# Designing a minibinder for inosine-5-monophosphate dehydrogenase from Beijerinckiaceae

Target sequence: MTVARILAGKGRTVTTVLPHATMREVIDVLATKHIGALVIADDDGAMKGIVSERDVVRTLASNGVEAMDKPVSSFMTKDVKSAAEEDGVIDVARRMSAGRFRHMPVLGEDGRLVGIVSVGDAIKYRLEQMEAEQSALREYISTTY

Starting binder: SRAEEILKELKELAPEIKEDPDRVYRSLKRIYENMDDSEDNQDAQFLILFMLEAVPEVRRRRQ

In silico complex, binder last:
């Protein structure tokens, strides 16, 4: 199972904000789009960082509510670990587990952002795949016997 | 904690993967669907994914 298979199922749209977006704007986007992480990119689409819901909670706990009006570039993770579409999903999950993060942007061969994958996406995709296999087997048995 | 109880349940399921893979699959699905997506459950989410990959395919007897 590859990252490309997960993206085919979940979609390839990646919501981004500019580095000058405030943490308040970041919170609003995360909540409105129902996503757990947000990529920070410049106008050219170059990835500059990532921020998760967990990062927001930790930032507010550490810096207080004043952080709400500060730019996300002050708090984002700048050393963003990324995956390729051909990567195996278990290998990607091992990297996320070792690094203790739950979202990994996916870059194409040209270095451009082509998606984002999470451990939750991988679980959901795998459960859906196994359910489809189980249903196909059940149908085969009922038509043969 | 809730997260620790989930991890304990998952670890107790792991030896059954080869013995009763369909039961393990259903248990993993139920556990995942009933857990929240909090940071406390991060280790459980990874373990669920790794266990799902270890469940033998039910279709091997067709080959």
């Amino acid at each position: 199972m590859t990252v490309a298979r997960i993206l085919a199922g979940k979609g390839r749209t990646v919501t981004t904000v500019l580095p000058h977006a405030t943490m308040r704007e970041v919170i609003d986007v995360l909540a409105t789009k129902h996503i757990g992480a947000l990529v920070i990119a410049d106008d050219d689409g170059a990835m500059k960082g990532i921020v998760s819901e967990r990062d927001v909670v930790r930032t507010l706990a550490s810096n207080g509510v004043e952080a709400m009006d500060k730019p996300v570039s002050s708090f984002m993770t700048k050393d963003v670990k990324s995956a390729a579409e051909e990567d195996g999903v278990i290998d990607v999950a091992r990297r996320m587990s070792a690094g203790r993060f739950r979202h990994m942007p996916v870059l194409g061969e040209d270095g451009r952002l082509v998606g984002i994958v999470s451990v939750g996406d991988a679980i959901k995709y795998r459960l859906e795949q196994m359910e489809a296999e189980q249903s196909a087997l059940r149908e085969y048995i009922s038509t043969t016997y | 904690s809730r997260a620790e109880e989930i991890l304990k349940e998952l670890k107790e399921l792991a030896p059954e993967i080869k013995e009763d893979p369909d039961r393990v699959y259903r248990s993993l699905k139920r556990i995942y669907e009933n857990m929240d997506d909090s940071e406390d459950n991060q280790d459980a989410q990874f373990l669920i994914l790794f266990m799902l990959e270890a469940v033998p395919e039910v279709r091997r007897r067709r080959q």

Nothing here has been measured: all structures and effects on binding are a model's predictions.

## Step 1: Pro25, Glu42 and Lys52

What happens when the binder changes tyrosine 25 to proline, glutamine 42 to glutamate and leucine 52 to lysine?

Computed binding drops sharply, leaving no reliable bound structure. In the template, the best design so far, Tyr25 and Leu52 cover the target's Leu127 and Met130, while Gln42 rests against its Arg102. Proline could disrupt helix 2, and lysine brings charge to a greasy patch, but their effects cannot be separated.

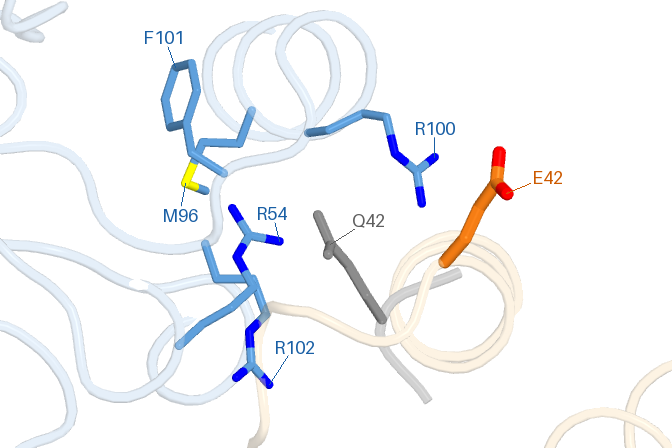
Glutamine 42 to glutamate, overlaid on the earlier pose near target Arg100, Phe101 and Arg102, with the old side chain gray, the new one orange and target residues blue. Dashes in these pictures mark polar contacts in a single prediction; the description keeps to bonds found in a majority of the models.

## Step 2: Asn22 and Trp52

How does the binder fare with aspartate 22 to asparagine and leucine 52 to tryptophan?

The pair is predicted to be very damaging. Asp22 only grazes the target's Gln134, whereas Leu52 nestles against its Arg126, Leu127 and Met130. Tryptophan may be too bulky there, though the variant's placement is too uncertain to tell.

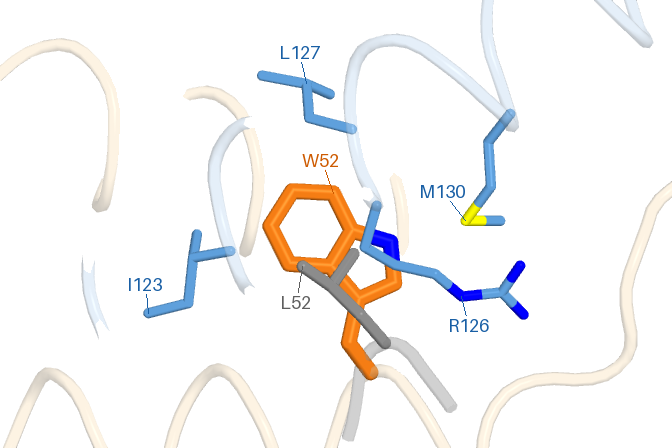
Leucine 52 to tryptophan, with target Arg126, Leu127 and Met130.

## Step 3: Tyr22, Lys46 and Phe49

What comes of aspartate 22 to tyrosine, phenylalanine 46 to lysine and leucine 49 to phenylalanine?

Computed binding falls steeply, and no dependable complex emerges. The template's Phe46 lies on target Ala93, Met96, Ser97 and Val119, and its Leu49 on Ile90, Ala122 and Ile123. Burying lysine in this largely nonpolar surface is a plausible cost.

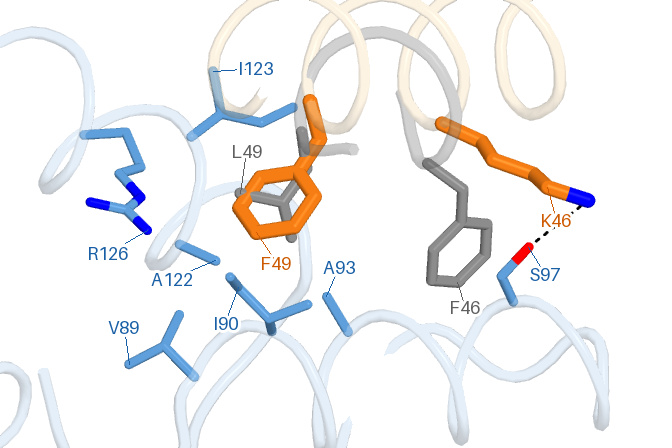
Leucine 49 to phenylalanine and phenylalanine 46 to lysine, with target Ile90, Ala93, Ser97 and Ile123.

## Step 4: Gln49 and Ala52

What about leucine 49 to glutamine with leucine 52 to alanine?

These replacements are predicted to be severely harmful, with no trustworthy pose. Both leucines sit on helix 3, facing the target's stretch from Ala122 to Met130. Making one polar and shortening the other probably removes much of the hydrophobic contact.

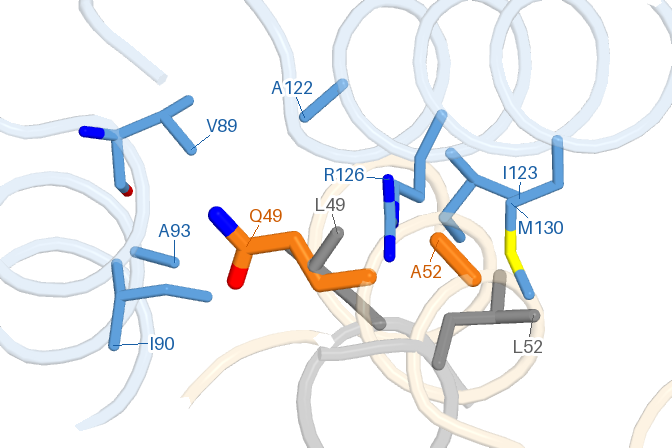
Leucine 49 to glutamine and leucine 52 to alanine, overlaid on the earlier pose near target Ile90, Ile123 and Met130.

## Step 5: Pro39, Asp49 and Lys59

Where do glutamate 39 to proline, leucine 49 to aspartate and arginine 59 to lysine lead?

Computed binding goes far down, and the binder cannot be placed reliably. Proline cannot make Glu39's salt bridges to target Arg54 and Arg58, and Asp49 would put a charge between target Ile90 and Ile123. Arg59 has no lasting target contact to lose.

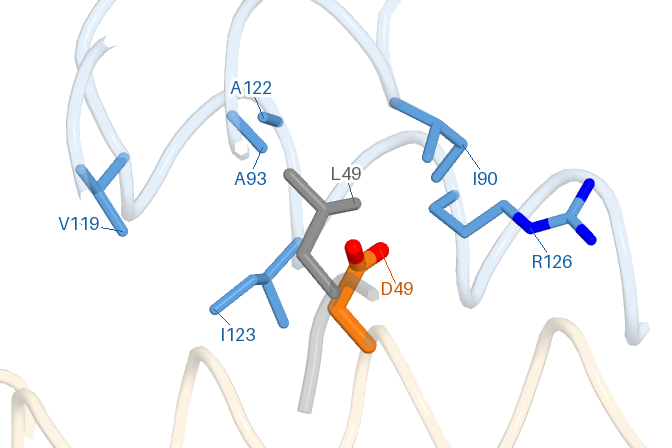
Leucine 49 to aspartate, with target Ile90, Ala122 and Ile123.

## Step 6: Gly38, Lys39 and Ala53

What is the effect of serine 38 to glycine, glutamate 39 to lysine and glutamate 53 to alanine?

The set is predicted to be highly damaging, and yields no credible pose. Ser38 only brushes target Arg102, but Glu39 pairs with target Arg54 and Arg58, and Glu53 with Arg126. Removing both acids and adding lysine probably suits these arginines poorly.

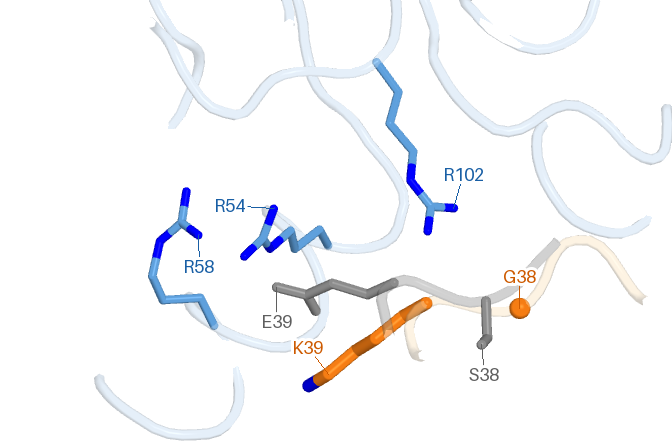
Glutamate 39 to lysine and serine 38 to glycine, with target Arg54, Arg58 and Arg102.

## Step 7: Ala39 and Lys49

How do glutamate 39 to alanine and leucine 49 to lysine turn out?

There is a large fall in computed binding, with no settled pose. Alanine gives up the loop's salt bridges to target Arg54 and Arg58, while lysine brings charge to the nonpolar site by target Ile123. Either could be responsible.

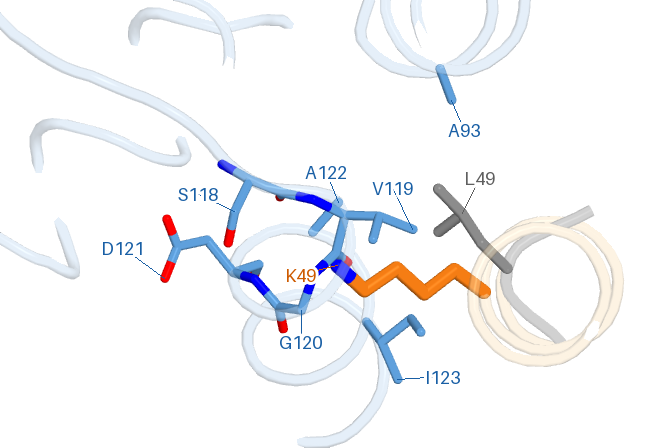
Leucine 49 to lysine, overlaid on the earlier pose near target Val119, Ala122 and Ile123.

## Step 8: Met32 and Phe49

What follows from tyrosine 32 to methionine with leucine 49 to phenylalanine?

The pair is predicted to be harmful. Met32 keeps the tyrosine's contact with target Ile123 but loses Leu127. Phe49 additionally reaches target Val89 and Ala93, yet the binder's Phe46 loses Ala93 and its Phe50 loses Ile90, so the ring may crowd its neighbors. The milder loss here suggests that Phe49 alone does not explain step 3.

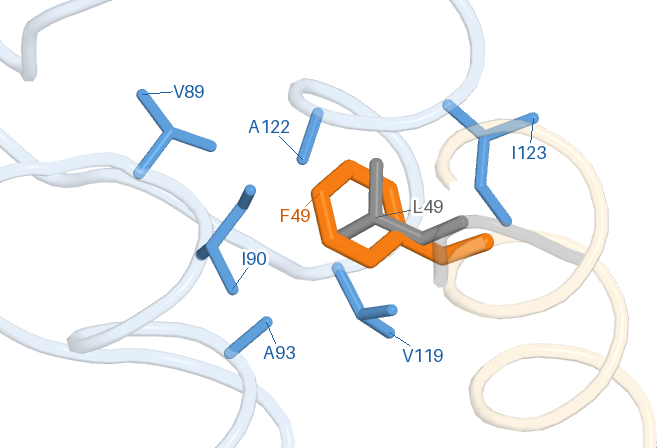
Leucine 49 to phenylalanine, with target Val89, Ile90, Ala93 and Ile123.

## Step 9: Leu50 and Arg53

What do phenylalanine 50 to leucine and glutamate 53 to arginine do?

Computed binding plunges, and the bound arrangement becomes uncertain. Phe50 covers target Ile90, Ala93 and Arg94, which the smaller leucine may do less well. Arg53 would turn a salt bridge with target Arg126 into a meeting of like charges.

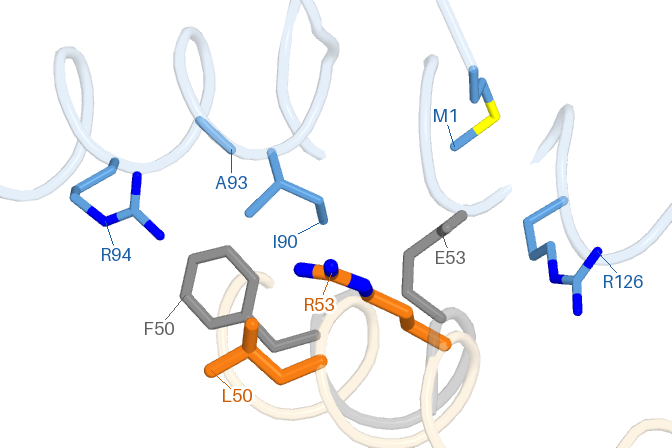
Glutamate 53 to arginine and phenylalanine 50 to leucine, with target Ile90, Arg94 and Arg126.

## Step 10: Phe32 and Ser56

How does the template respond to tyrosine 32 to phenylalanine and proline 56 to serine?

The pair is predicted to be advantageous and becomes the new template. Phe32 retains target Ile123 and Leu127 and adds Gly120 and Lys124, perhaps settling closer without the hydroxyl. Ser56 hydrogen-bonds to target Arg126, where proline had no stable contact. Either could account for the gain, which comes despite Glu39 losing target Arg58.

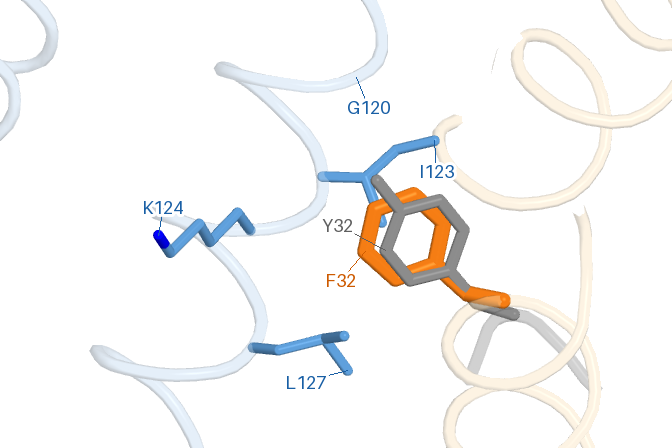
Tyrosine 32 to phenylalanine, with target Gly120, Ile123, Lys124 and Leu127.

## Step 11: Arg38 and Gly43

What results from serine 38 to arginine and aspartate 43 to glycine?

Computed binding is about unchanged, so the template stays. Position 38 loses a backbone hydrogen bond to target Arg102, and position 43 a glancing contact with Ser97. The binder's Asp37 and Glu39 lose salt bridges, but its Asp40 gains one with target Arg54, so the loop's acids may cover for one another.

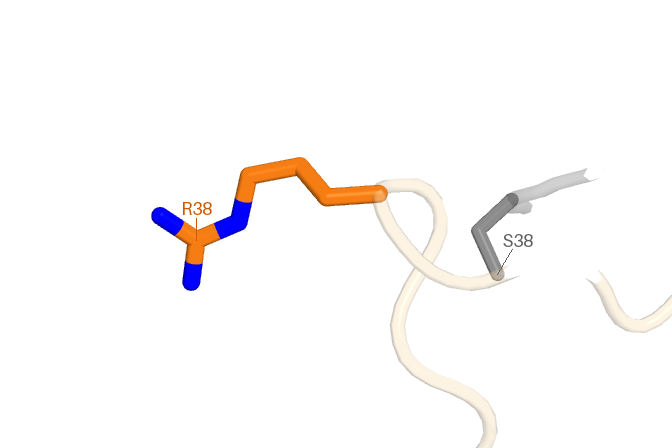
Serine 38 to arginine, with the old binder overlaid on the new pose and no target residue near enough to draw.

## Step 12: Tyr22 and Gln53

And aspartate 22 to tyrosine with glutamate 53 to glutamine?

These are predicted to be tolerated, but bring no gain and are not kept. Tyr22 picks up contact with target Gln134. Gln53 still touches target Ile90 and trades the salt bridge with Arg126 for a hydrogen bond, suggesting that a neutral polar partner can serve.

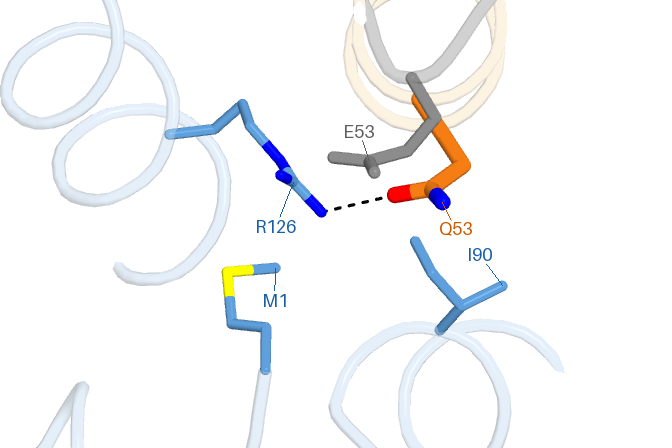
Glutamate 53 to glutamine, with target Ile90 and Arg126.

## Step 13: Asn38 and Asp39

What changes with serine 38 to asparagine and glutamate 39 to aspartate?

Computed binding goes up, and both replacements enter the template. Asp39 stays against target Arg54 but moves its salt bridge to Arg102, which Asn38 only skims in this pose. Elsewhere, binder Gln42 gains contact with target Arg100, and binder Phe50 with Ala93. The shorter acid may seat the loop better, though some hydrogen bonds disappear and neither replacement is tested alone.

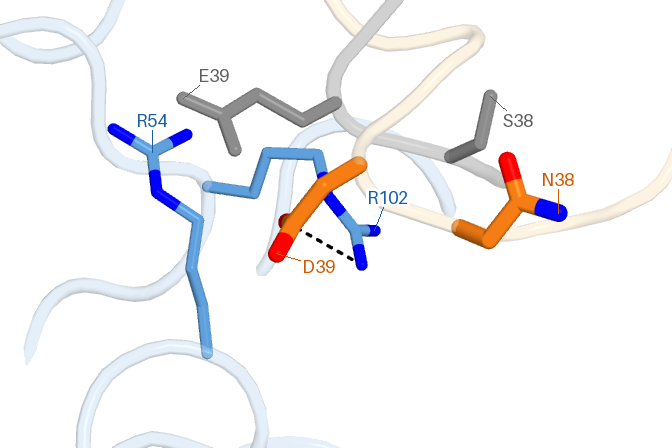
Glutamate 39 to aspartate and serine 38 to asparagine, with target Arg54 and Arg102.

## Step 14: Phe25, Met42 and Met59

What is the outcome of tyrosine 25 to phenylalanine, glutamine 42 to methionine and arginine 59 to methionine?

The trio is predicted to be helpful and is carried forward. Phe25 gives up the tyrosine's hydrogen bonds but still lies on target Leu127, Met130 and Glu131. Met42 adds target Phe101 to the glutamine's contacts with Arg100 and Arg102, while Met59 makes less contact with Gln134 than arginine does. Better nonpolar packing may explain the gain, as may a new hydrogen bond from binder Gln45 to target Arg102.

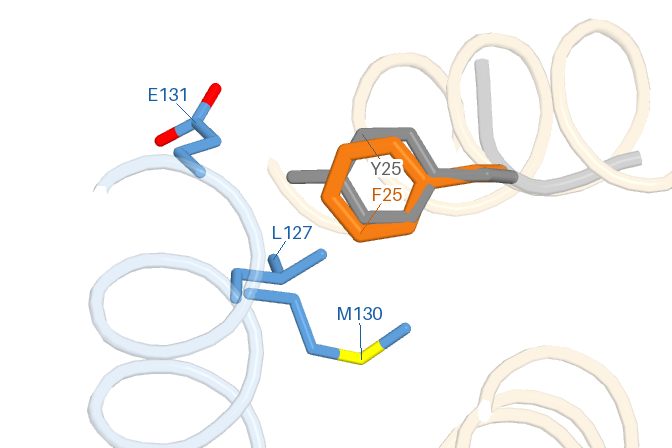
Tyrosine 25 to phenylalanine, with target Leu127, Met130 and Glu131.

## Step 15: Lys22 and Tyr46

How do aspartate 22 to lysine and phenylalanine 46 to tyrosine compare with the template?

Computed binding goes down. Lys22, like the aspartate, scarcely meets target Gln134. Tyr46 keeps target Ser97 but loses Ala93, Met96 and Val119, suggesting that its hydroxyl fits this nonpolar site poorly.

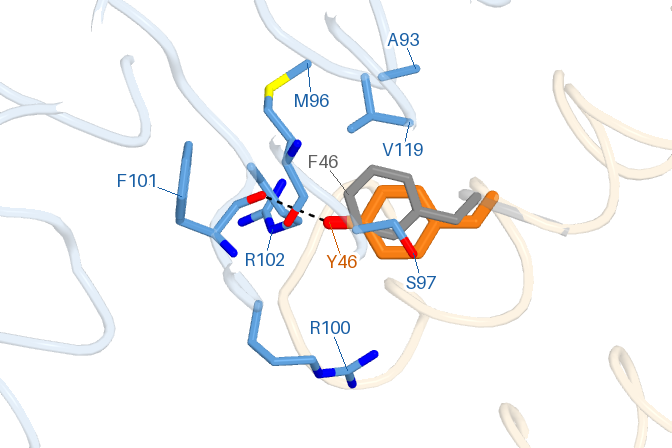
Phenylalanine 46 to tyrosine, with target Ala93, Met96, Ser97 and Val119.

## Step 16: Pro32 and Leu46

What happens with phenylalanine 32 to proline and phenylalanine 46 to leucine?

This combination is predicted to be damaging. Pro32 retains only faint contact with target Ile123 and Leu127 and may distort helix 2. Leu46 keeps most of the ring's contacts but loses target Met96, which binder Met42 picks up. Position 32 therefore looks the likelier cause.

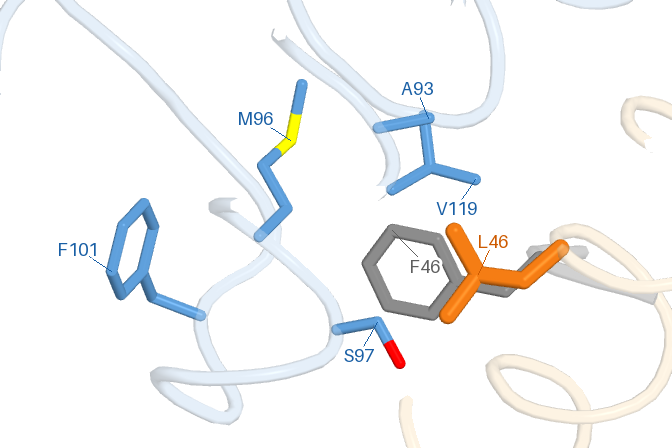
Phenylalanine 46 to leucine, with target Ala93, Met96, Ser97 and Val119.

## Step 17: Glu29 and Asn37

What do lysine 29 to glutamate and aspartate 37 to asparagine bring?

They are predicted to be harmless, and the template is left as it is. Glu29 still leans on target Leu127, but puts a like charge beside Glu131, the lysine's salt-bridge partner. Asn37 swaps a salt bridge with target Arg102 for a hydrogen bond. Both bridges seem dispensable, perhaps because water screens them.

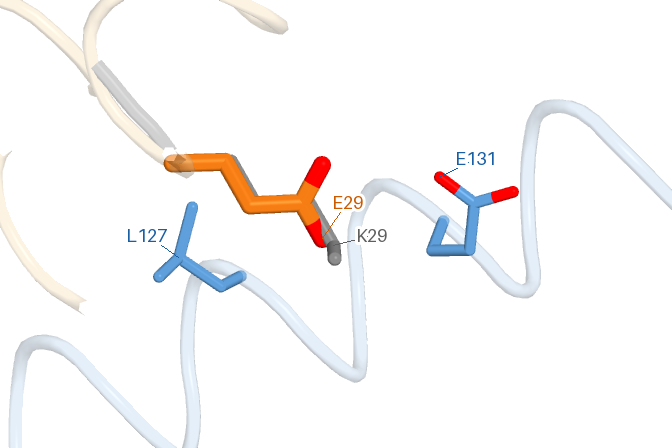
Lysine 29 to glutamate, with target Leu127 and Glu131.

## What the target wants

The best design comes from step 14, with a confidently modelled interface and far better predicted binding than the start. It carries Phe25, Phe32, Asn38, Asp39, Met42, Ser56 and Met59.

Final binder: SRAEEILKELKELAPEIKEDPDRVFRSLKRIFENMDDNDDNMDAQFLILFMLEAVSEVMRRRQ

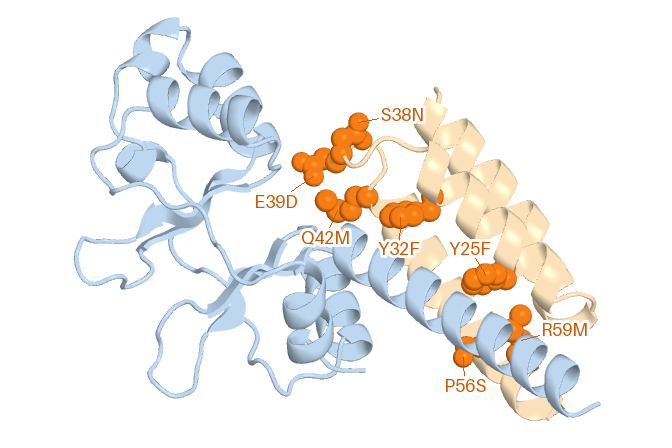
The final complex, with the target pale blue, the binder pale orange and side chains that differ from the start as orange spheres.

The predictions favor a nonpolar center on the binder's helix 3: Phe46, Leu49, Phe50 and Leu52, covering the target's helices around Ala93, Ile123 and Leu127. Phenylalanines at binder positions 25 and 32 extend that cover, and Met42 lies along the target's loop at Phe101.

Around this center, they favor an acid at binder position 39 for target Arg54 and Arg102, and polar partners for target Arg126: glutamate or glutamine at 53 and serine at 56. Binder positions 22, 29, 37, 38 and 43 appear more forgiving.

Although replacements are only tested in groups, the predictions argue against charged or polar side chains at binder positions 46 and 49, large size changes or charge at 52, proline at 25 or 32, and positive charges at 39 or 53, facing the target's arginines.